Q: The target is cytochrome C, with this sequence: MKPLRIALALSLMTPFLASAHGGDHADPIRYRQSGFYLIGWHFEPMAAMVKGEMPMDTKDFAAHAAAVSAVAPLLTAGFANGPHKGKSDAKAEIWKNPADFAKKMEAFQNEAAQLAEVAQVGDTAKIKGQFMNTAKTCKACHDDYRKD

The starting minibinder is: SELAEQAEFLEGFLGITAEELRAIRDRLLAEGVEPDDLPAAIRAEYPDRFDVMRDFLGEDFVEEFLETLREFAAN

Co-folded model of the target and the binder:
């Protein structure tokens, strides 16, 4: 009886498998588009509150900000191993400037986390200022890396 | 007060204090900008902030912001 364990051990000794690549799965374009759709869904009510089209409800704002903060880090995996073939608004420059793209993605993730924290305190003026800081990071990335 | 509320509103969206905003106004006046042109001149100093406001809050909001800025700068 040959030991089956030797074959399994050799398979387990190659731990640098595809799971370390993260976002290199069936449809990375749909993955990141879905993440951005969720962010937009929650950002729209926050913008309405900030500009006075809806009453400022700081508990409701905080729930939206928490959702954006939770989704923002998930976006990074959707850009792994690109450029990807398919219909996408992402510019190829993302993969030509990975350090700058990563910096802008991290800035968005950090400002979104700060917006969630500020919203829990409930100071309306600080919420509006932090909303602007977060929105600025969205624009900074879009201007360089998103097709018009 | 109205002035304090205006200052708080402007500070939040521009990311600067009312004191800093008054300093910019005074500099622009010293450079020869007419009082009625101050909102446009200040907007030109903060193109990214105004573009963010337009893109995320809308043109009607930008117009409201410019009117508030004009009232603040006049005092």
């Amino acid at each position: 009886m040959k030991p089956l364990r030797i074959a399994l051990a050799l398979s387990l000794m190659t731990p640098f498998l595809a799971s370390a690549h993260g976002g290199d799965h069936a449809d990375p374009i749909r993955y990141r588009q879905s993440g951005f759709y969720l962010i937009g869904w929650h950002f729209e009510p926050m913008a309405a509150m900030v500009k006075g089209e809806m009453p400022m409800d700081t508990k409701d704002f905080a729930a939206h900000a928490a959702a954006v903060s939770a989704v923002a880090p998930l976006l990074t995996a959707g850009f792994a191993n690109g450029p990807h073939k398919g219909k996408s608004d992402a510019k190829a420059e993302i993969w030509k400037n990975p350090a700058d793209f990563a910096k802008k993605m991290e800035a968005f993730q950090n400002e979104a986390a700060q917006l969630a924290e500020v919203a829990q305190v409930g100071d309306t003026a600080k919420i509006k200022g932090q909303f602007m800081n977060t929105a600025k990071t969205c624009k900074a990335c879009h201007d360089d890396y998103r097709k018009d | 007060s109205e002035l304090a509320e205006q200052a708080e509103f402007l500070e939040g969206f521009l990311g600067i204090t009312a004191e800093e905003l008054r300093a910019i106004r005074d500099r622009l006046l010293a450079e020869g900008v007419e009082p009625d042109d101050l909102p446009a001149a200040i907007r030109a100093e903060y193109p990214d902030r105004f573009d963010v406001m337009r893109d995320f809050l809308g043109e009607d909001f930008v117009e409201e912001f410019l009117e508030t800025l004009r009232e603040f700068a006049a005092n």

All structures and outcomes here are computed predictions, not measurements.

What does F13I do to the binder?

A: It is predicted to strengthen binding. The binder's F13, in a loop, lies against target V50, K128 and M132. The smaller I13 keeps only M132, and binder M53 loses its M132 contact, but neighbouring G12 gains a backbone hydrogen bond with target G129. Removing the ring may let the loop settle closer. F13I joins the parent sequence.

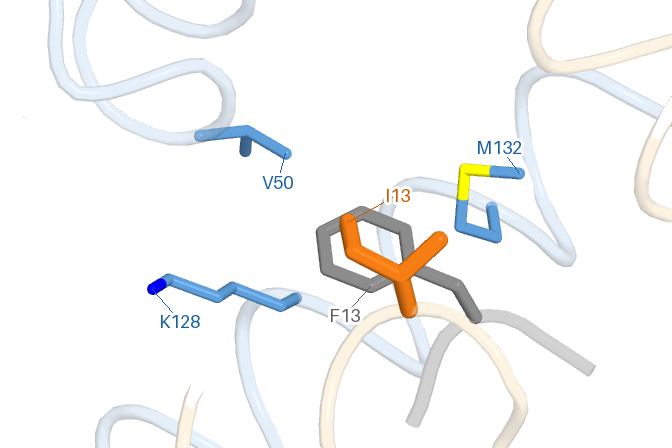
F13I beside target V50, K128 and M132, with the old side chain gray, the new one orange and target residues blue. The close-ups each come from a single predicted structure, whose polar contacts are dashed; the discussion ignores those that don't recur across predictions.

Q: What about going smaller there, with I13A?

A: That variant comes out far behind in the prediction. Alanine only grazes target M132, and binder F56 loses contact with target K139. The loop seems to need more hydrophobic bulk than a methyl group offers, so I13 stays.

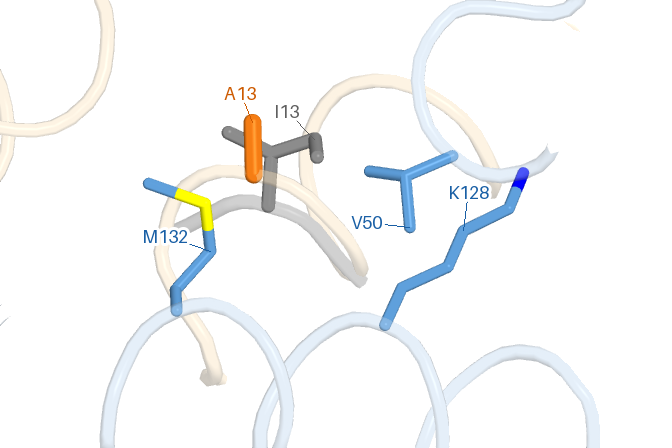
I13A with target V50, K128 and M132.

Q: How does D55Y+F56Q+N75Q fare?

A: It comes out ahead in the prediction. In binder helix 3, D55 forms a salt bridge with target K139 but sits near the like-charged D143. Y55 instead rests against target C138 and K139 and hydrogen-bonds to H142. Position 56 keeps target A135 and trades C138 and K139 for F43 and F131. Binder R54 also stops crowding the positive K139, while position 75 has no stable contact either way.

Better packing and less repulsion could explain the gain, though no single edit can take the credit. All three enter the parent sequence.

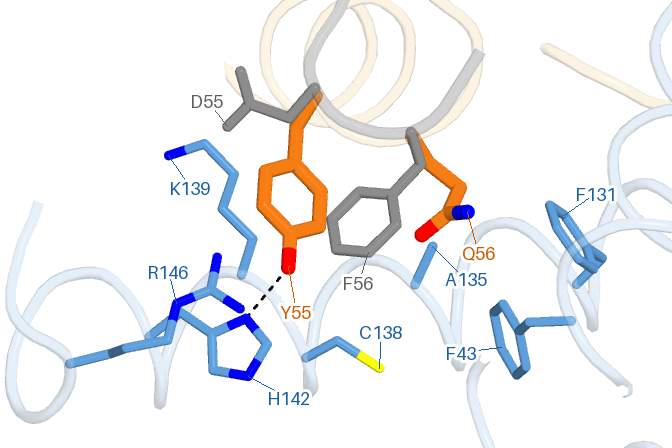
D55Y+F56Q among target F43, F131, A135, C138, K139, H142 and R146.

Q: What happens with R49Y?

A: Predicted binding weakens sharply. R49, in binder helix 3, leans on target M132 and hydrogen-bonds to N133. Tyrosine loses that bond and hardly reaches M132. Binder L57 picks up M132, but E8, I13 and Y55 lose target T124, M132 and C138, respectively. A rigid ring probably cannot replace arginine's flexible reach, and R49 is kept.

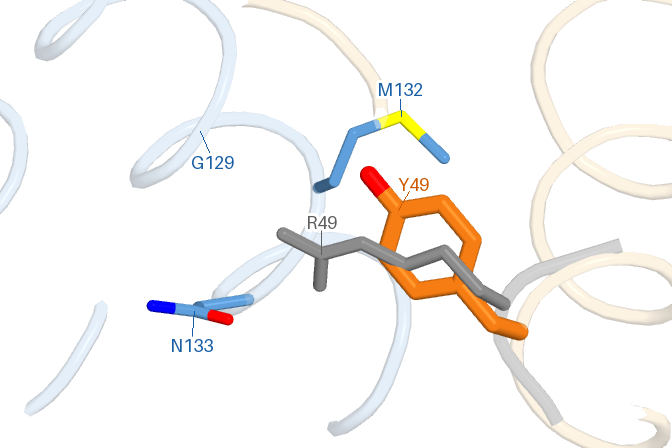
R49Y near target G129, M132 and N133.

Q: And L57V, in the same helix?

A: This is predicted to weaken binding greatly. Binder L57 nestles against target A47, V50 and K51, with a backbone hydrogen bond to K51. The valine variant cannot be placed reliably, so its contacts are unknown. Its shorter, beta-branched side chain may fall short of the patch or suit the helix less well.

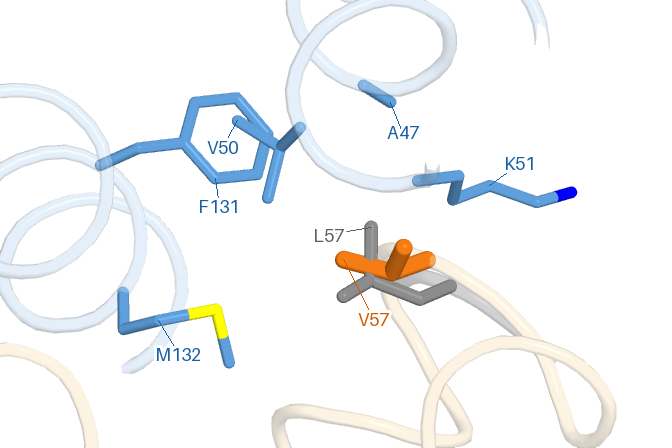
L57V with target A47, V50, K51, F131 and M132.

Q: What comes of R49Y+L57I+F61M?

A: The prediction puts it far behind the parent sequence, with no dependable bound arrangement. The edits alter the binder's link to target N133, the leucine against A47, V50 and K51, and helix 4's F61, which also lies on K51. R49Y is already costly alone, so this says little about I57 or M61 individually.

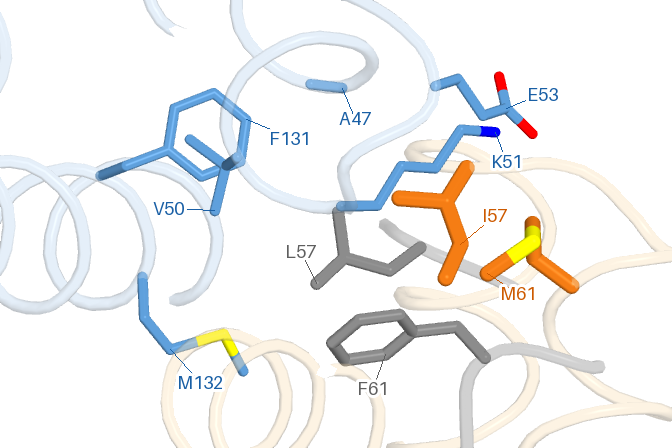
L57I+F61M beside target A47, V50, K51, E53, F131 and M132.

Q: How about L57F?

A: Predicted binding is essentially unchanged. Phenylalanine keeps target A47, V50 and K51 and adds F131 and M132, but loses the backbone hydrogen bond. Binder D48 also gains a salt bridge with target K136. The patch appears to accept a larger hydrophobic group without rewarding it, so L57 stays.

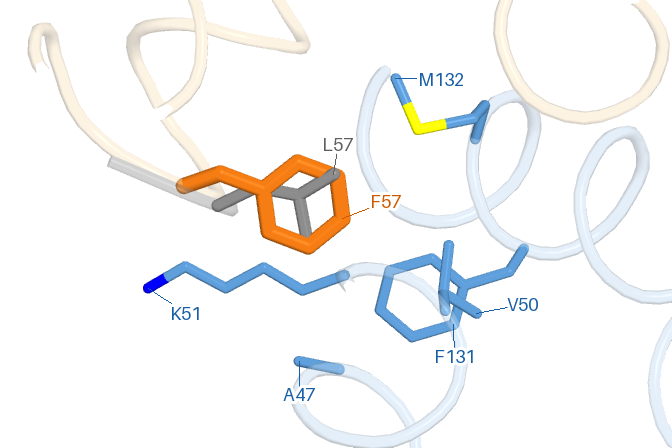
L57F with target A47, V50, K51, F131 and M132.

Q: What if I13F+Y55D+Q56F restores those starting residues?

A: The variant comes out behind in the prediction. Binder F13 regains target V50 and K128, and M53 regains M132. D55 recovers its salt bridge with target K139 but gives up the H142 hydrogen bond, F56 exchanges F131 for C138, and binder R54 again sits near the positive K139. Since Q75 is still present, N75Q alone does not account for the earlier gains. The parent sequence stands.

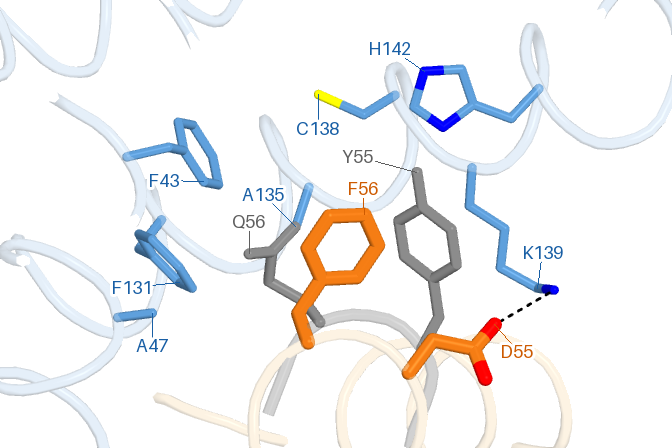
Y55D+Q56F among target F43, A47, F131, A135, C138, K139 and H142.

Q: What does Q56L do?

A: It is predicted to weaken binding substantially. Leucine touches the same target residues as glutamine, F43, F131 and A135, so its own contacts don't explain the drop. Nearby, binder Y55 loses target C138 and L57 loses V50, although D48 gains a salt bridge with K136. The branched side chain may unsettle its neighbours, even though it looks suited to hydrophobic surroundings. Q56 remains.

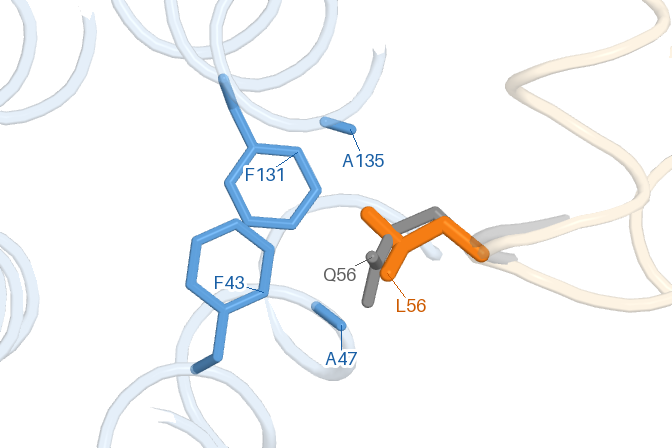
Q56L with target F43, A47, F131 and A135.

Q: And the charge reversal E64R?

A: It comes out about level in the prediction. E64, in binder helix 4, only brushes target K51, whereas arginine hydrogen-bonds to that residue's backbone. Such a peripheral bond may be worth little when water can make it too. The edit is not carried forward.

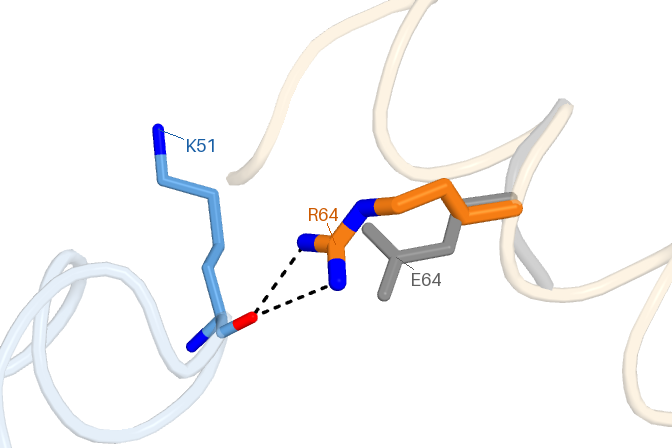
E64R beside target K51.

Q: Where does V52N+Y55F+E64F land?

A: Far behind in the prediction, with no trustworthy placement on the target. Binder V52, in helix 3, normally sits against target M132, A135 and K136, and asparagine puts a polar group there. F55 lacks the hydroxyl for bonding to target H142, while F64 removes a charge at the rim. Any of these could contribute, and none is kept.

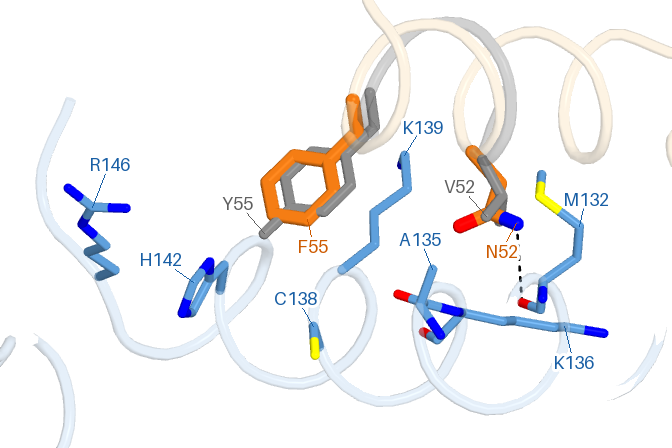
V52N+Y55F with target M132, A135, K136, C138, K139, H142 and R146.

Q: What is the effect of G12L in the loop?

A: Binding is predicted to weaken markedly. Binder G12 makes a backbone-to-backbone hydrogen bond with target G129, and with leucine no convincing complex emerges. That close approach probably leaves little room for a side chain, or the loop may need glycine's backbone freedom.

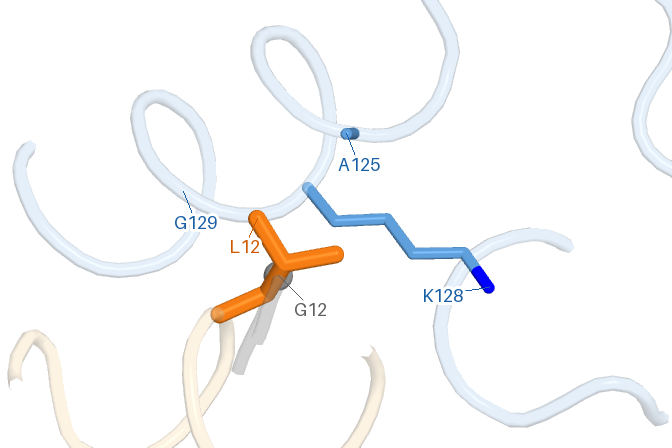
G12L near target A125, K128 and G129.

Q: How does L57E compare with the parent sequence?

A: It falls far behind in the prediction, and its position on the target is uncertain. Leucine's partners, target A47, V50 and the side chain of K51, offer mostly nonpolar surface. Burying a carboxylate there would likely cost more than pairing with the lysine could repay.

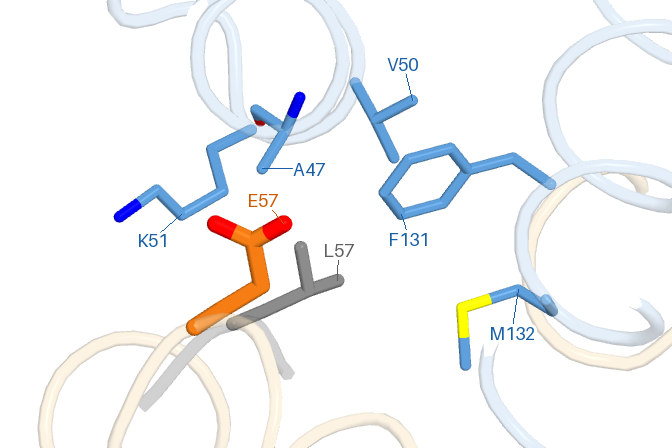
L57E laid onto the parent sequence's pose, with target A47, V50, K51, F131 and M132.

Q: What about Y55R?

A: A large weakening of binding is predicted, with no reliable complex to inspect. The edit removes the binder ring that lies on target C138 and K139 and bonds to H142. It also puts a positive charge near K139, which may add repulsion. Y55 stays.

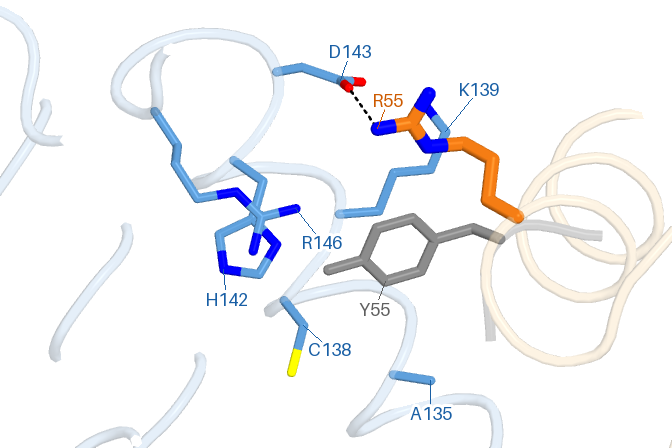
Y55R among target A135, C138, K139, H142, D143 and R146.

Q: And L57A?

A: This variant comes out far behind in the prediction. Alanine still touches target K51 but loses A47, V50 and the backbone hydrogen bond. Taken with valine, glutamate and phenylalanine, it suggests that binder position 57 needs both hydrophobic character and at least leucine's reach.

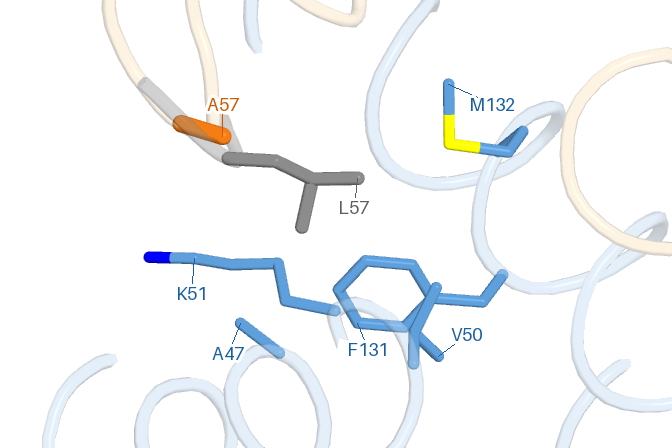
L57A with target A47, V50, K51, F131 and M132.

Q: What does E8K+G12A+F61W give?

A: It is predicted to weaken binding. E8, in binder helix 1, touches target T124, hydrogen-bonds to the A125 backbone and forms a salt bridge with K128, whereas K8 holds no lasting contact. A12 touches target A125 but loses the G129 bond. W61 stays on target K51 and adds a hydrogen bond to its backbone, and binder V52 loses M132. The losses plausibly outweigh the gains, but the edits cannot be separated, and none is adopted.

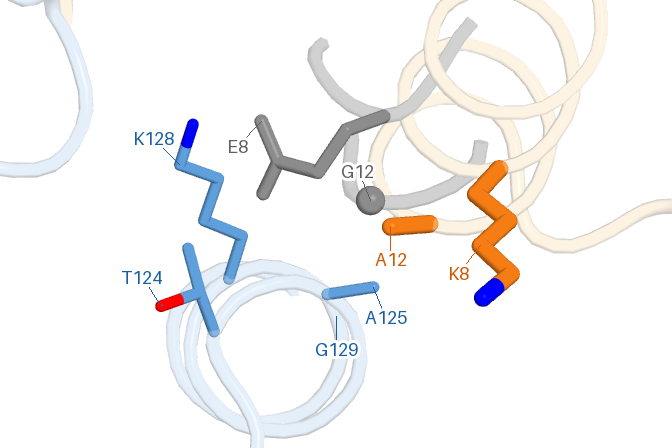
E8K+G12A beside target T124, A125, K128 and G129.

Q: How does P47G fare?

A: It comes out ahead in the prediction. Neither proline nor glycine at this spot in binder helix 3 makes a stable target contact, so direct interactions don't explain it. Elsewhere, binder I13 gains target K128 and E8 loses T124. A freer backbone might let the binder seat itself differently. P47G joins the parent sequence.

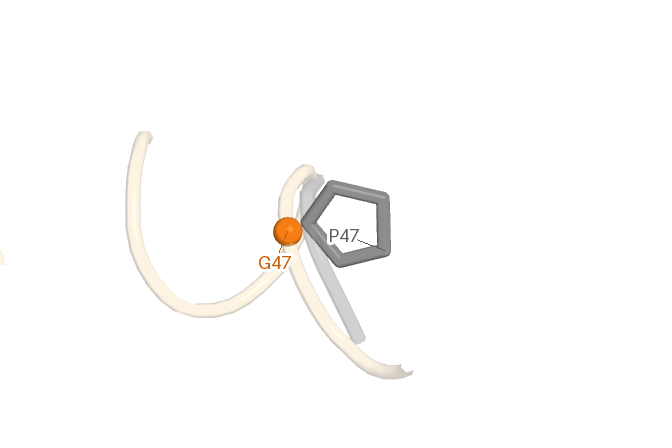
P47G, with no target residue close enough to be drawn.

Q: What happens with E8L+I13M+V52Q?

A: Predicted binding weakens greatly, and the variant has no well-defined bound position. In the parent sequence, E8 makes a backbone hydrogen bond with target K128, I13 rests on K128, and V52 lies against M132, A135 and K136. Both variants with a polar residue at 52 fare badly, but each carries other edits, so the cause stays open.

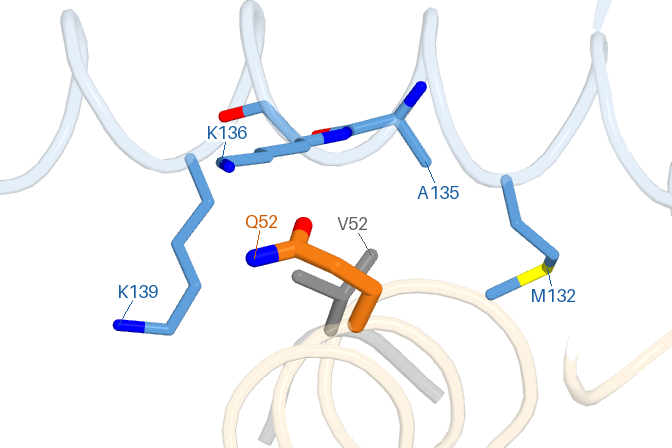
V52Q with target M132, A135, K136 and K139.

Q: Which design is best overall?

A: The one carrying F13I+P47G+D55Y+F56Q+N75Q. It comes out far ahead of the start in the prediction, with a confidently modelled interface.

Its sequence is: SELAEQAEFLEGILGITAEELRAIRDRLLAEGVEPDDLPAAIRAEYGDRFDVMRYQLGEDFVEEFLETLREFAAQ

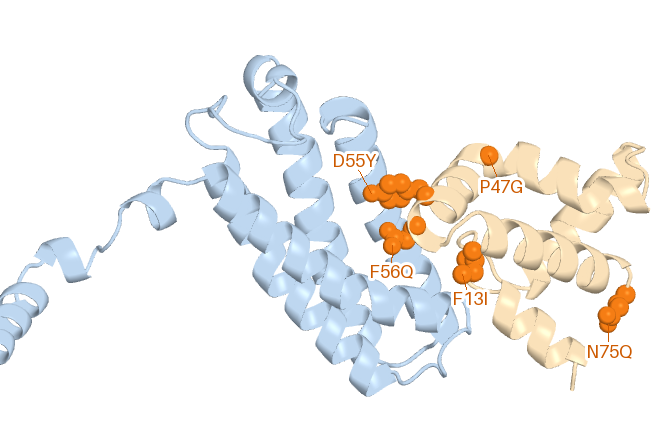
The whole final complex, with the target pale blue, the binder pale orange and side chains that differ from the start as orange spheres.

Q: What does this target want from a binder?

A: The predictions favor an interface carried by binder helix 3. Position 57 suits leucine or phenylalanine against target A47, V50, K51 and M132. Tyrosine at 55 covers C138 and K139 and bonds to H142, glutamine at 56 fits against F43, F131 and A135, and arginine at 49 reaches N133. Binder V52 and F61 add hydrophobic packing, though neither is edited alone.

In the binder's loop, the predictions favor glycine at 12, bonded to the backbone of target G129, and a mid-sized hydrophobic isoleucine at 13. Away from the contact surface, they prefer glycine to proline at 47.

They argue against short or acidic side chains at 57, arginine at 55, leucine at 56, tyrosine at 49, bulk at 12 and alanine at 13. Polar residues at 52 and a charge reversal at 8 are also suspect, on less direct evidence.